# Side-chain recognition between a minibinder and a DUF1642 domain-containing protein

Target, a DUF1642 domain-containing protein: MKIEEYELGQKVSLYGIIEEINIEDIYDKENTTTLSIKTVTGKIHVNPKWEEVKLDQPKPVVPQCAIDWVDNSRERDYEFDEWFDPDNQPLEVYKWLNCKNKRQADINALALVTLIVNGPDAVTVEKEKLYTVEIPNPNGSLFKRFVLCKYNDNGVFINCINDHSWKIRDKFQLTESEIRKDFDWAWQFAKEVTE

Starting minibinder: DDDDDDDDESDAEYNARVRAKIQKLLRQLRAADDPDAAEEIFQEMVDILMPWAIRNGNKRLLKFLNYLQRKPPQRSRVLLILFIEQFPASL

Predicted starting complex, target first:
């Protein structure tokens, strides 16, 4: 870029690497966090509450179904018209590429291109969100809960349990599609499993 | 004979020149608001990237560039810009 192309008031960005994250008061993280950022000219210290810090562009995010499809289709040596032909796409890949948000659909298409051109190491695999579902019991057995669970490939069932640590068990952690298939009415009670 | 320095350019020197040229054109393309100017810049980027993909044996990038040339021009330009931004280390 020529020097003459710089203009007073231009917005610019500088790159750095976060080397340290210091939190002086764990109970007041917002006000007491300092990032130590190494730049080409030295180390700077910023509080992201007061100074705008943007992370560098992350790797594009793809679902596991896209990974599986590209791996299984690699030997077919598709042209890109064939990769984007709905007749060649698994249903879940098609839905991902044609989601309702048009901007997101474009981002997803580019993530697929990156996966194809640069390989799986160039992308991040999206973790599918998991949920627990407890059906309200207003007449209140204090020790019995009605919850959704899964058994292998046999689908989702309502189970009656008295276990207080049920939420951490895999059989009670369901995807949105698993819940909505036969229990769409229960989706309103779903709570995201957080790590 | 030392008169073929451009033809004897190392892969590293060639890649550095391509990266510099593409980054300059990318800035110009982002700034362009005239569709004809944007198309001219896009085509220049493709003309540089096609031989680069061939020289590096990047068959999939070559297929992507050919695909972009068959799509509506505004769509192709957006896809190329975002692809380059998503994986700048490959340039």
């Amino acid at each position: 870029m020529k020097i003459e192309e710089y203009e007073l008031g231009q917005k610019v960005s500088l790159y750095g690497i976060i080397e340290e994250i210091n939190i002086e008061d764990i109970y007041d993280k917002e006000n007491t966090t300092t990032l130590s950022i190494k730049t080409v000219t030295g180390k700077i210290h910023v509080n992201p509450k007061w100074e705008e810090v943007k992370l560098d562009q992350p790797k594009p995010v793809v679902p596991q179904c896209a990974i599986d499809w590209v791996d299984n289709s690699r030997e077919r040596d598709y042209e890109f018209d064939e990769w984007f032909d709905p007749d060649n796409q698994p249903l879940e890949v098609y839905k991902w590429l044609n989601c309702k948000n048009k901007r997101q659909a474009d981002i997803n298409a580019l993530a697929l291109v990156t996966l194809i051109v640069n390989g799986p190491d160039a992308v991040t695999v999206e973790k599918e969100k998991l949920y627990t579902v407890e059906i309200p019991n207003p007449n209140g057995s204090l020790f019995k809960r009605f919850v959704l669970c899964k058994y292998n490939d046999n689908g989702v069932f309502i189970n009656c349990i008295n276990d207080h640590s049920w939420k951490i068990r895999d059989k009670f952690q369901l995807t949105e599609s698993e819940i909505r298939k036969d229990f769409d009415w229960a989706w309103q009670f779903a709570k995201e499993v957080t790590e | 004979d030392d008169d073929d320095d451009d033809d004897d350019e190392s892969d590293a020197e060639y890649n550095a020149r391509v990266r510099a040229k593409i980054q300059k054109l990318l800035r110009q393309l982002r700034a362009a608001d005239d569709p004809d100017a944007a198309e001219e810049i896009f085509q220049e980027m493709v003309d540089i990237l096609m031989p680069w993909a061939i020289r590096n044996g990047n068959k999939r990038l070559l297929k992507f560039l050919n695909y972009l040339q068959r799509k509506p021009p505004q769509r192709s330009r957006v896809l190329l810009i975002l692809f380059i931004e998503q994986f700048p280390a490959s340039l």

All structures and effects on binding described here come from computational prediction, not from laboratory measurement.

## Binder helices 4 and 5

The first variant has arginine in place of Val78, in helix 5 of the binder. Its predicted hold on the target is about the same as the starting design's. Neither settles into a reliable pose, so no contacts can be compared. The starting design remains the template, the best design so far and the one that receives the next mutations.

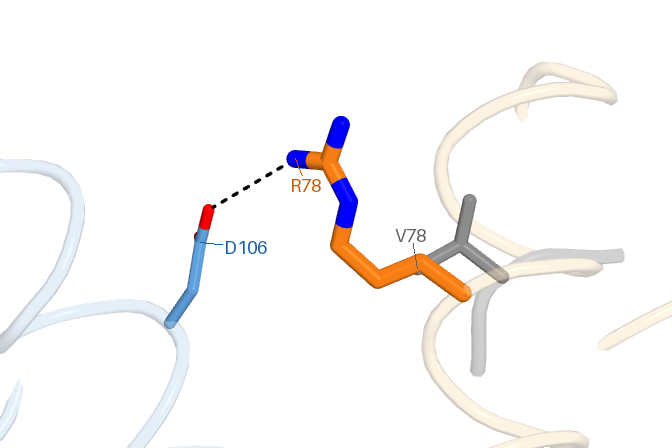
Arginine in place of Val78 near target Asp106, with the old side chain gray, the new one orange and the target blue. Here and below, any dashes link polar atoms that lie close in one sampled model; the description keeps to bonds found in a majority of the models.

With glutamine in place of Arg60 and lysine in place of Asn66, both in helix 4, the predicted effect on binding is favorable. A well-defined pose appears, with Gln60 against the target's Ile116 and Val117, while Lys66 finds no lasting partner. A neutral side chain may suit this hydrophobic patch better than a charged one, though neither mutation is tested alone. Both enter the template.

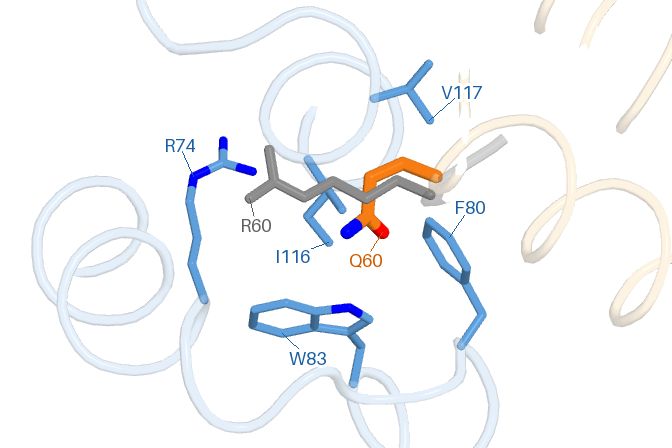
Glutamine in place of Arg60, with target Phe80, Trp83, Ile116 and Val117.

In models of the complex, a variant with glutamate in place of Leu61, methionine in place of Lys63 and isoleucine in place of Arg75 binds far less favorably than the template and has no reliable pose. In the template, Leu61 grazes target Val117, and Arg75 forms a salt bridge with target Asp106. Lys63 pairs with the target's Asp77, hydrogen-bonds to the backbone of its Asp77 and Tyr78, and lies against its Glu79 and Phe80. Removing positive charges from acidic partners and putting a negative one beside a valine could each contribute.

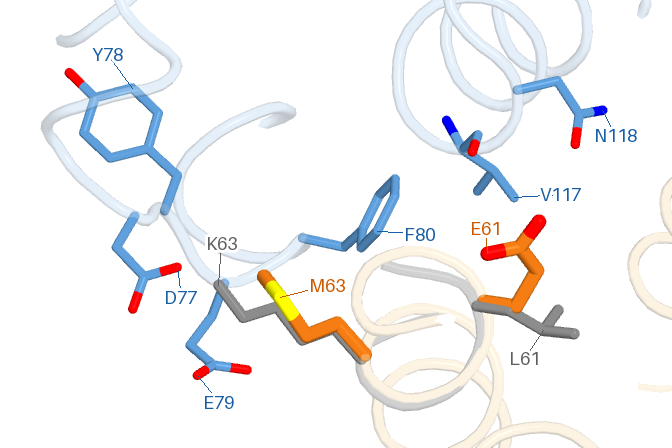
Methionine in place of Lys63 and glutamate in place of Leu61, overlaid on the template's pose, with target Asp77 to Phe80, Val117 and Asn118.

Tyrosine in place of Phe64, lysine in place of Arg75 and tyrosine in place of Leu79 leave the predicted hold essentially unchanged. Tyr64 keeps the phenylalanine's contacts with target Phe80 and Val113. Lys75 loses the salt bridge, Tyr79 only brushes target Leu110 where leucine packed, and binder Phe87 leaves target Pro60 and Leu110. These lost contacts appear dispensable or compensated, and the template stays.

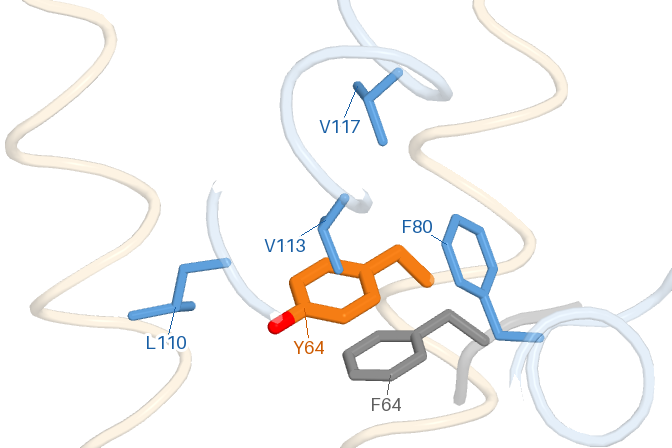
Tyrosine in place of Phe64, with target Phe80, Leu110, Val113 and Val117.

The computed effect of glutamine in place of Lys59 and arginine in place of Lys63 is unfavorable. Gln59 gives up a salt bridge to target Asp77. Arg63 pairs with the target's Asp77 and Glu79 and keeps the backbone bond to its Tyr78, but not that to Asp77. Elsewhere, binder Phe83 gains target Val117, while binder Phe87 and Ser90 lose target Leu110 and Asn118. Retaining positive charge at 63 may preserve the pose, but the cost cannot be assigned to either mutation.

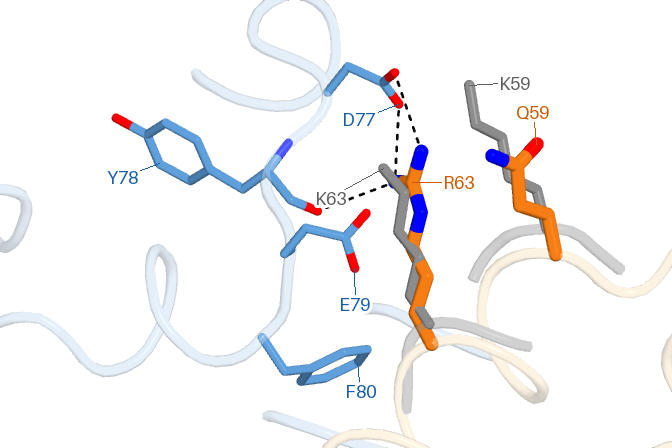
Arginine in place of Lys63 and glutamine in place of Lys59, with target Asp77 to Phe80.

## Binder helix 3 and the contact helices

A variant with glycine in place of Pro51, in helix 3, is modelled to bind more favorably than the template. Neither residue has a persistent target contact, so the interface offers no explanation. Proline constrains the backbone, and removing it may let the neighboring helices settle differently. Gly51 is carried forward.

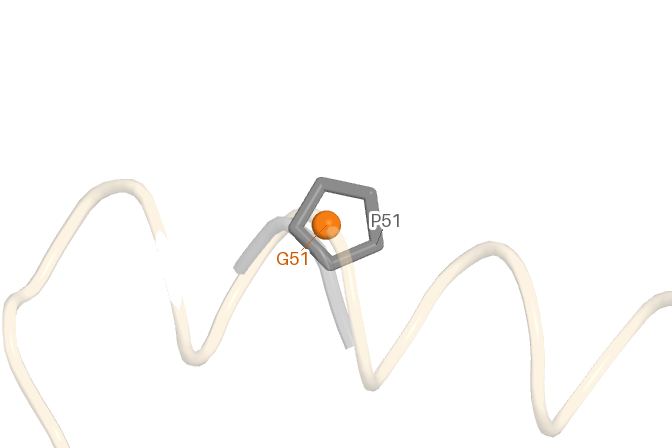
Glycine in place of Pro51, with the old binder overlaid on the new pose and no target residue close enough to draw.

Serine in place of Gln60, glutamate in place of Phe64 and tryptophan in place of Tyr67 greatly loosen the predicted hold, and the pose becomes uncertain. In the template, these helix 4 residues cover a largely hydrophobic surface of the target: Gln60 meets Ile116 and Val117, Phe64 meets Phe80 and Val113, and Tyr67 meets Phe80, Asp81 and Phe84. Burying a carboxylate at 64 is a plausible penalty, although the shorter serine and bulkier tryptophan may share the blame.

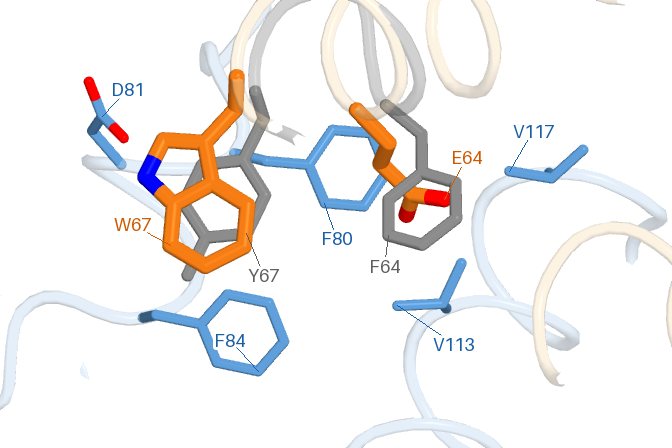
Tryptophan in place of Tyr67 and glutamate in place of Phe64, overlaid on the template's pose, with target Phe80, Asp81, Phe84, Val113 and Val117.

For leucine in place of Lys63 together with methionine in place of Glu85, the predicted effect is strongly unfavorable, with no dependable pose. Leucine cannot supply lysine's salt bridge or hydrogen bonds to the target loop at Asp77 and Tyr78. Glu85, in helix 5, had a backbone hydrogen bond with target Gln57. Suspicion falls on position 63, though this pair does not isolate it.

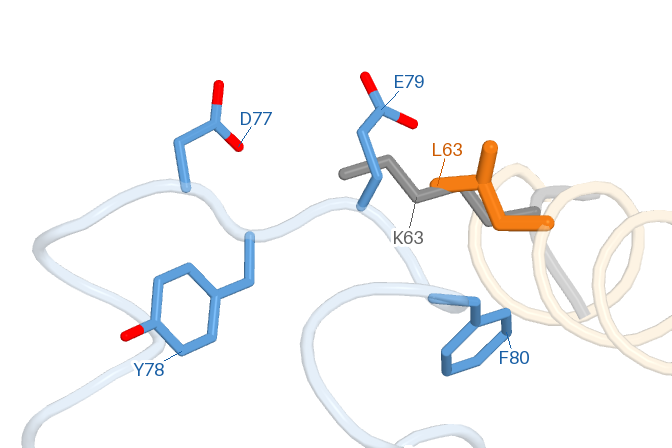
Leucine in place of Lys63, with target Asp77 to Phe80.

In the modelled complex, the variant with methionine in place of Leu82, in helix 5, binds about as well as the template. Leucine rests on target Leu110, and the longer methionine also reaches target Asp106 and Ile107. The wider contact brings no clear gain, and the template keeps leucine.

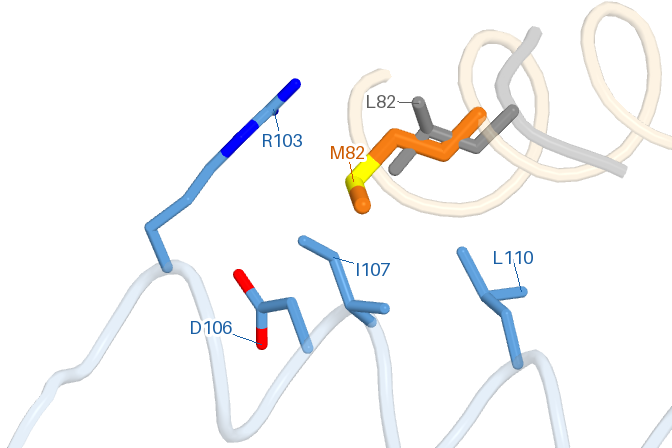
Methionine in place of Leu82, with target Arg103, Asp106, Ile107 and Leu110.

## The binder face opposite target Phe80

Valine in place of Gln60 and glutamine in place of Glu85 loosen the predicted hold. Val60 keeps target Ile116 and Val117 and adds Phe80, and binder Phe83 gains target Val117. However, Gln85 only skims target Gln57, and binder Lys63 loses its backbone bond to target Tyr78. The added nonpolar contact apparently fails to repay the lost hydrogen bonding.

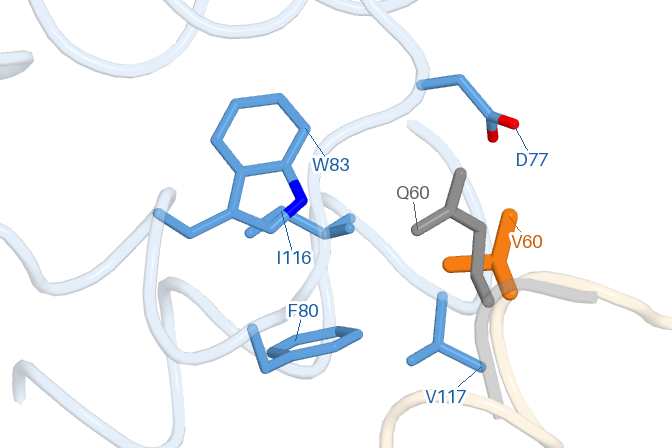
Valine in place of Gln60, with target Asp77, Phe80, Trp83, Ile116 and Val117.

Phenylalanine in place of Tyr67 has an unfavorable computed effect on binding. The ring still lies against target Phe80, Asp81 and Phe84, so the contacts do not account for the decline. Only the hydroxyl is missing, which suggests that a polar tip suits this spot beside an aspartate.

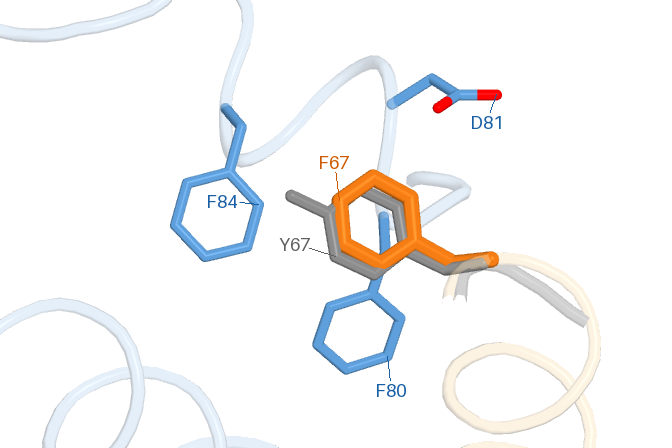
Phenylalanine in place of Tyr67, with the old binder overlaid on the new pose, beside target Phe80, Asp81 and Phe84.

With asparagine in place of Lys63, the modelled binder engages far less favorably than the template and loses its defined pose. This lone mutation isolates the position. Asparagine can donate hydrogen bonds, but it is short and uncharged, so the target loop at Asp77 and Tyr78 probably needs lysine's reach, its charge or both.

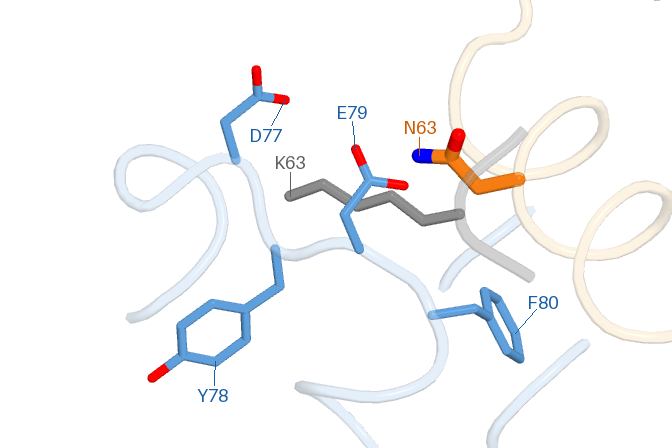
Asparagine in place of Lys63, with target Asp77 to Phe80.

Leucine in place of Glu13 and proline in place of Lys63 make the predicted hold far looser, again without a reliable pose. Glu13, in helix 2, has no regular partner on the target. Proline removes the lysine's bonds to the target loop and may also distort helix 4, making it the likelier cause.

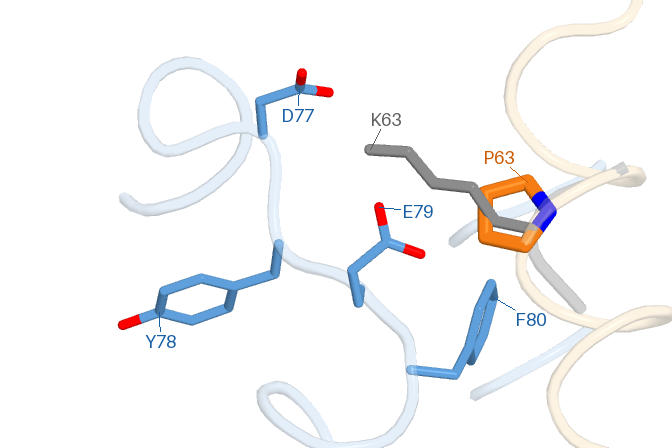
Proline in place of Lys63, overlaid on the template's pose, with target Asp77 to Phe80.

## Binder helices 5 and 2

The predicted effect of methionine in place of Leu82, arginine in place of Gln86 and isoleucine in place of Pro88 is favorable. Met82 again spans target Asp106, Ile107 and Leu110. Arg86 stays against target Pro60 but trades glutamine's hydrogen bond with target Thr114 for one to the backbone of target Pro58. Position 88 has no stable target contact before or after, and binder Phe83 leaves target Val113. Since Met82 alone made little difference, the gain probably involves Arg86, Ile88 or the combination. All three join the template.

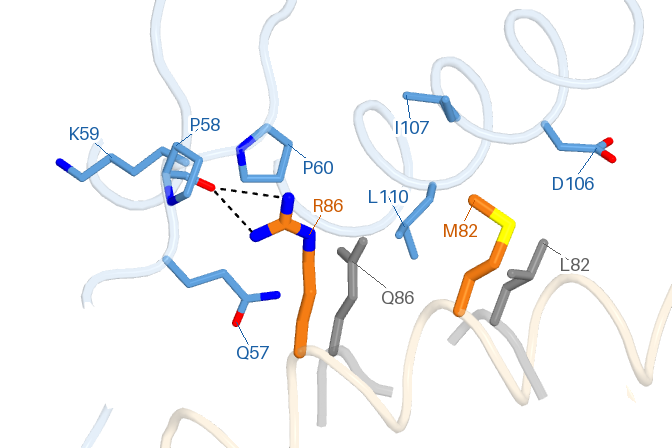
Arginine in place of Gln86 and methionine in place of Leu82, with target Gln57 to Pro60, Asp106, Ile107 and Leu110.

In the computed complex, the variant with leucine in place of Ile22, in helix 2, binds more favorably than the template. Neither residue engages the target, yet binder Leu79 now meets target Ala109 and Leu110, and binder Phe83 regains target Val113. A change in the binder's internal packing may seat helix 5 better. Leu22 is kept.

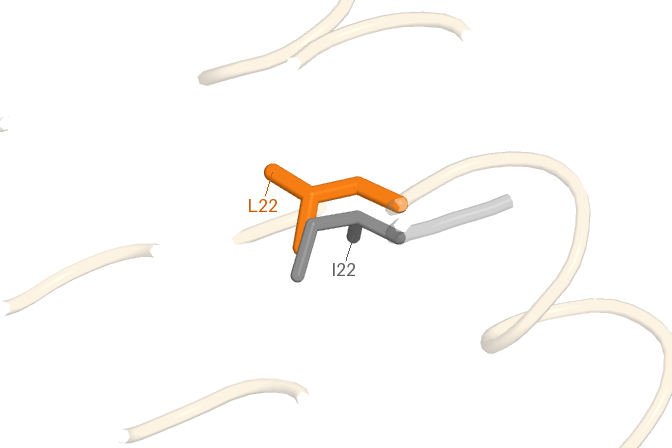
Leucine in place of Ile22, with no target residue close enough to draw.

Leucine in place of Arg77, in binder helix 5, neither tightens nor loosens the predicted hold appreciably. Neither side chain makes a sustained target contact, which fits the tolerance of a lost charge here. The template retains arginine.

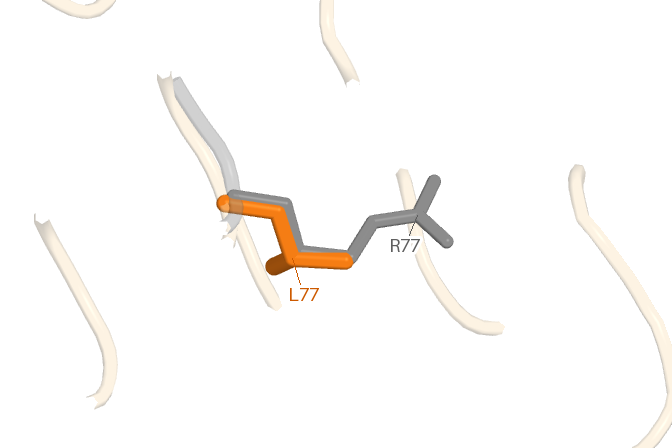
Leucine in place of binder Arg77, with no target residue close enough to draw.

## The binder face opposite target Val113 and Val117

The computed effect of methionine in place of Phe64 is unfavorable. Methionine keeps target Phe80 and Val113 and adds Val117, while binder Asn58 and Leu79 gain target Asn118 and Phe84. However, binder Gln60, Lys63 and Tyr67 lose their packing against target Val117, Phe80 and Phe84, respectively. A rigid aromatic ring may keep helix 4 in register better than a flexible chain, consistent with the earlier tolerance of tyrosine.

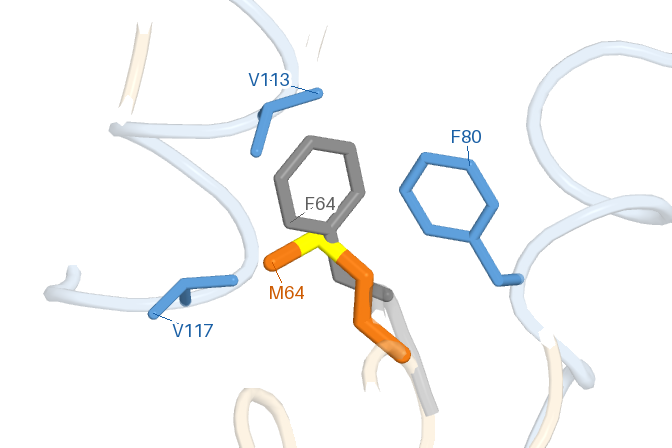
Methionine in place of Phe64, with target Phe80, Val113 and Val117.

A variant with methionine in place of Gln60 and valine in place of Leu79 is modelled to bind less favorably than the template. Met60 adds target Phe80 and Trp83 to the glutamine's partners, and Val79 keeps target Ala109 and Leu110. Binder Lys63 gains a salt bridge to target Glu79, and binder Arg75 bonds to the backbone of target Leu97 and Ala105. These gains leave the decline unexplained, and neither mutation can be singled out.

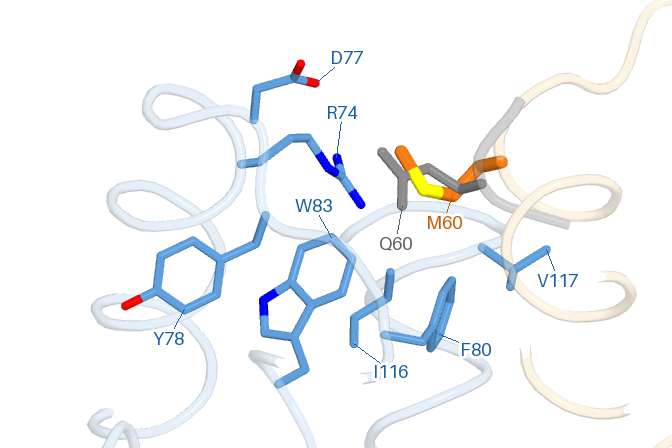
Methionine in place of Gln60, with target Arg74, Asp77, Tyr78, Phe80, Trp83, Ile116 and Val117.

## The whole interface

The best design carries Leu22, Gly51, Gln60, Lys66, Met82, Arg86 and Ile88. It has a confidently modelled interface and is predicted to bind far better than the starting design.

Its sequence: DDDDDDDDESDAEYNARVRAKLQKLLRQLRAADDPDAAEEIFQEMVDILMGWAIRNGNKQLLKFLKYLQRKPPQRSRVLLIMFIERFIASL

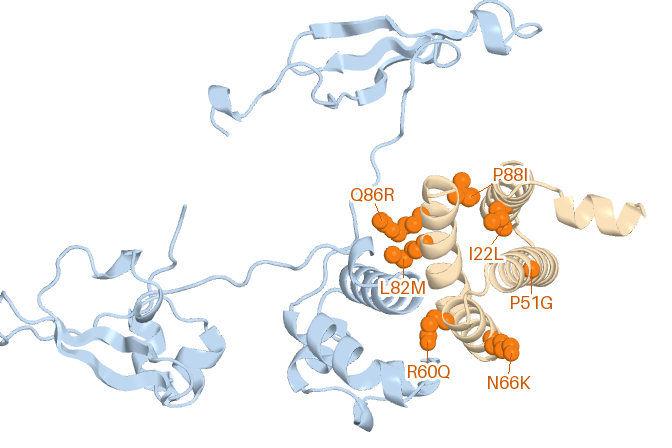
The final complex, with the target pale blue, the binder pale orange and side chains that differ from the start as orange spheres.

The predictions favor a binder that covers the target's hydrophobic helical surface and secures the flanking loops with long, positive side chains. On helix 4, they favor lysine at 63 for the target's Asp77 loop, an aromatic ring at 64 against target Phe80 and Val113, and tyrosine at 67 beside target Asp81 and Phe84. Gln60 and Leu61 cover the area around target Val117, and Arg70 pairs with target Asp81. On helix 5, nonpolar Leu79, Met82 and Phe83 gather around target Leu110, while Arg86 reaches the backbone of target Pro58. Away from the interface, Gly51 and Leu22 are each favored.

The predictions weigh most heavily against an uncharged residue at 63. They also disfavor methionine at 64 and loss of the hydroxyl at 67. Charge on the hydrophobic face and nonpolar replacements for Gln60 look unpromising, though both appear only alongside other mutations. Extra contact alone is a poor guide to better predicted binding against this target.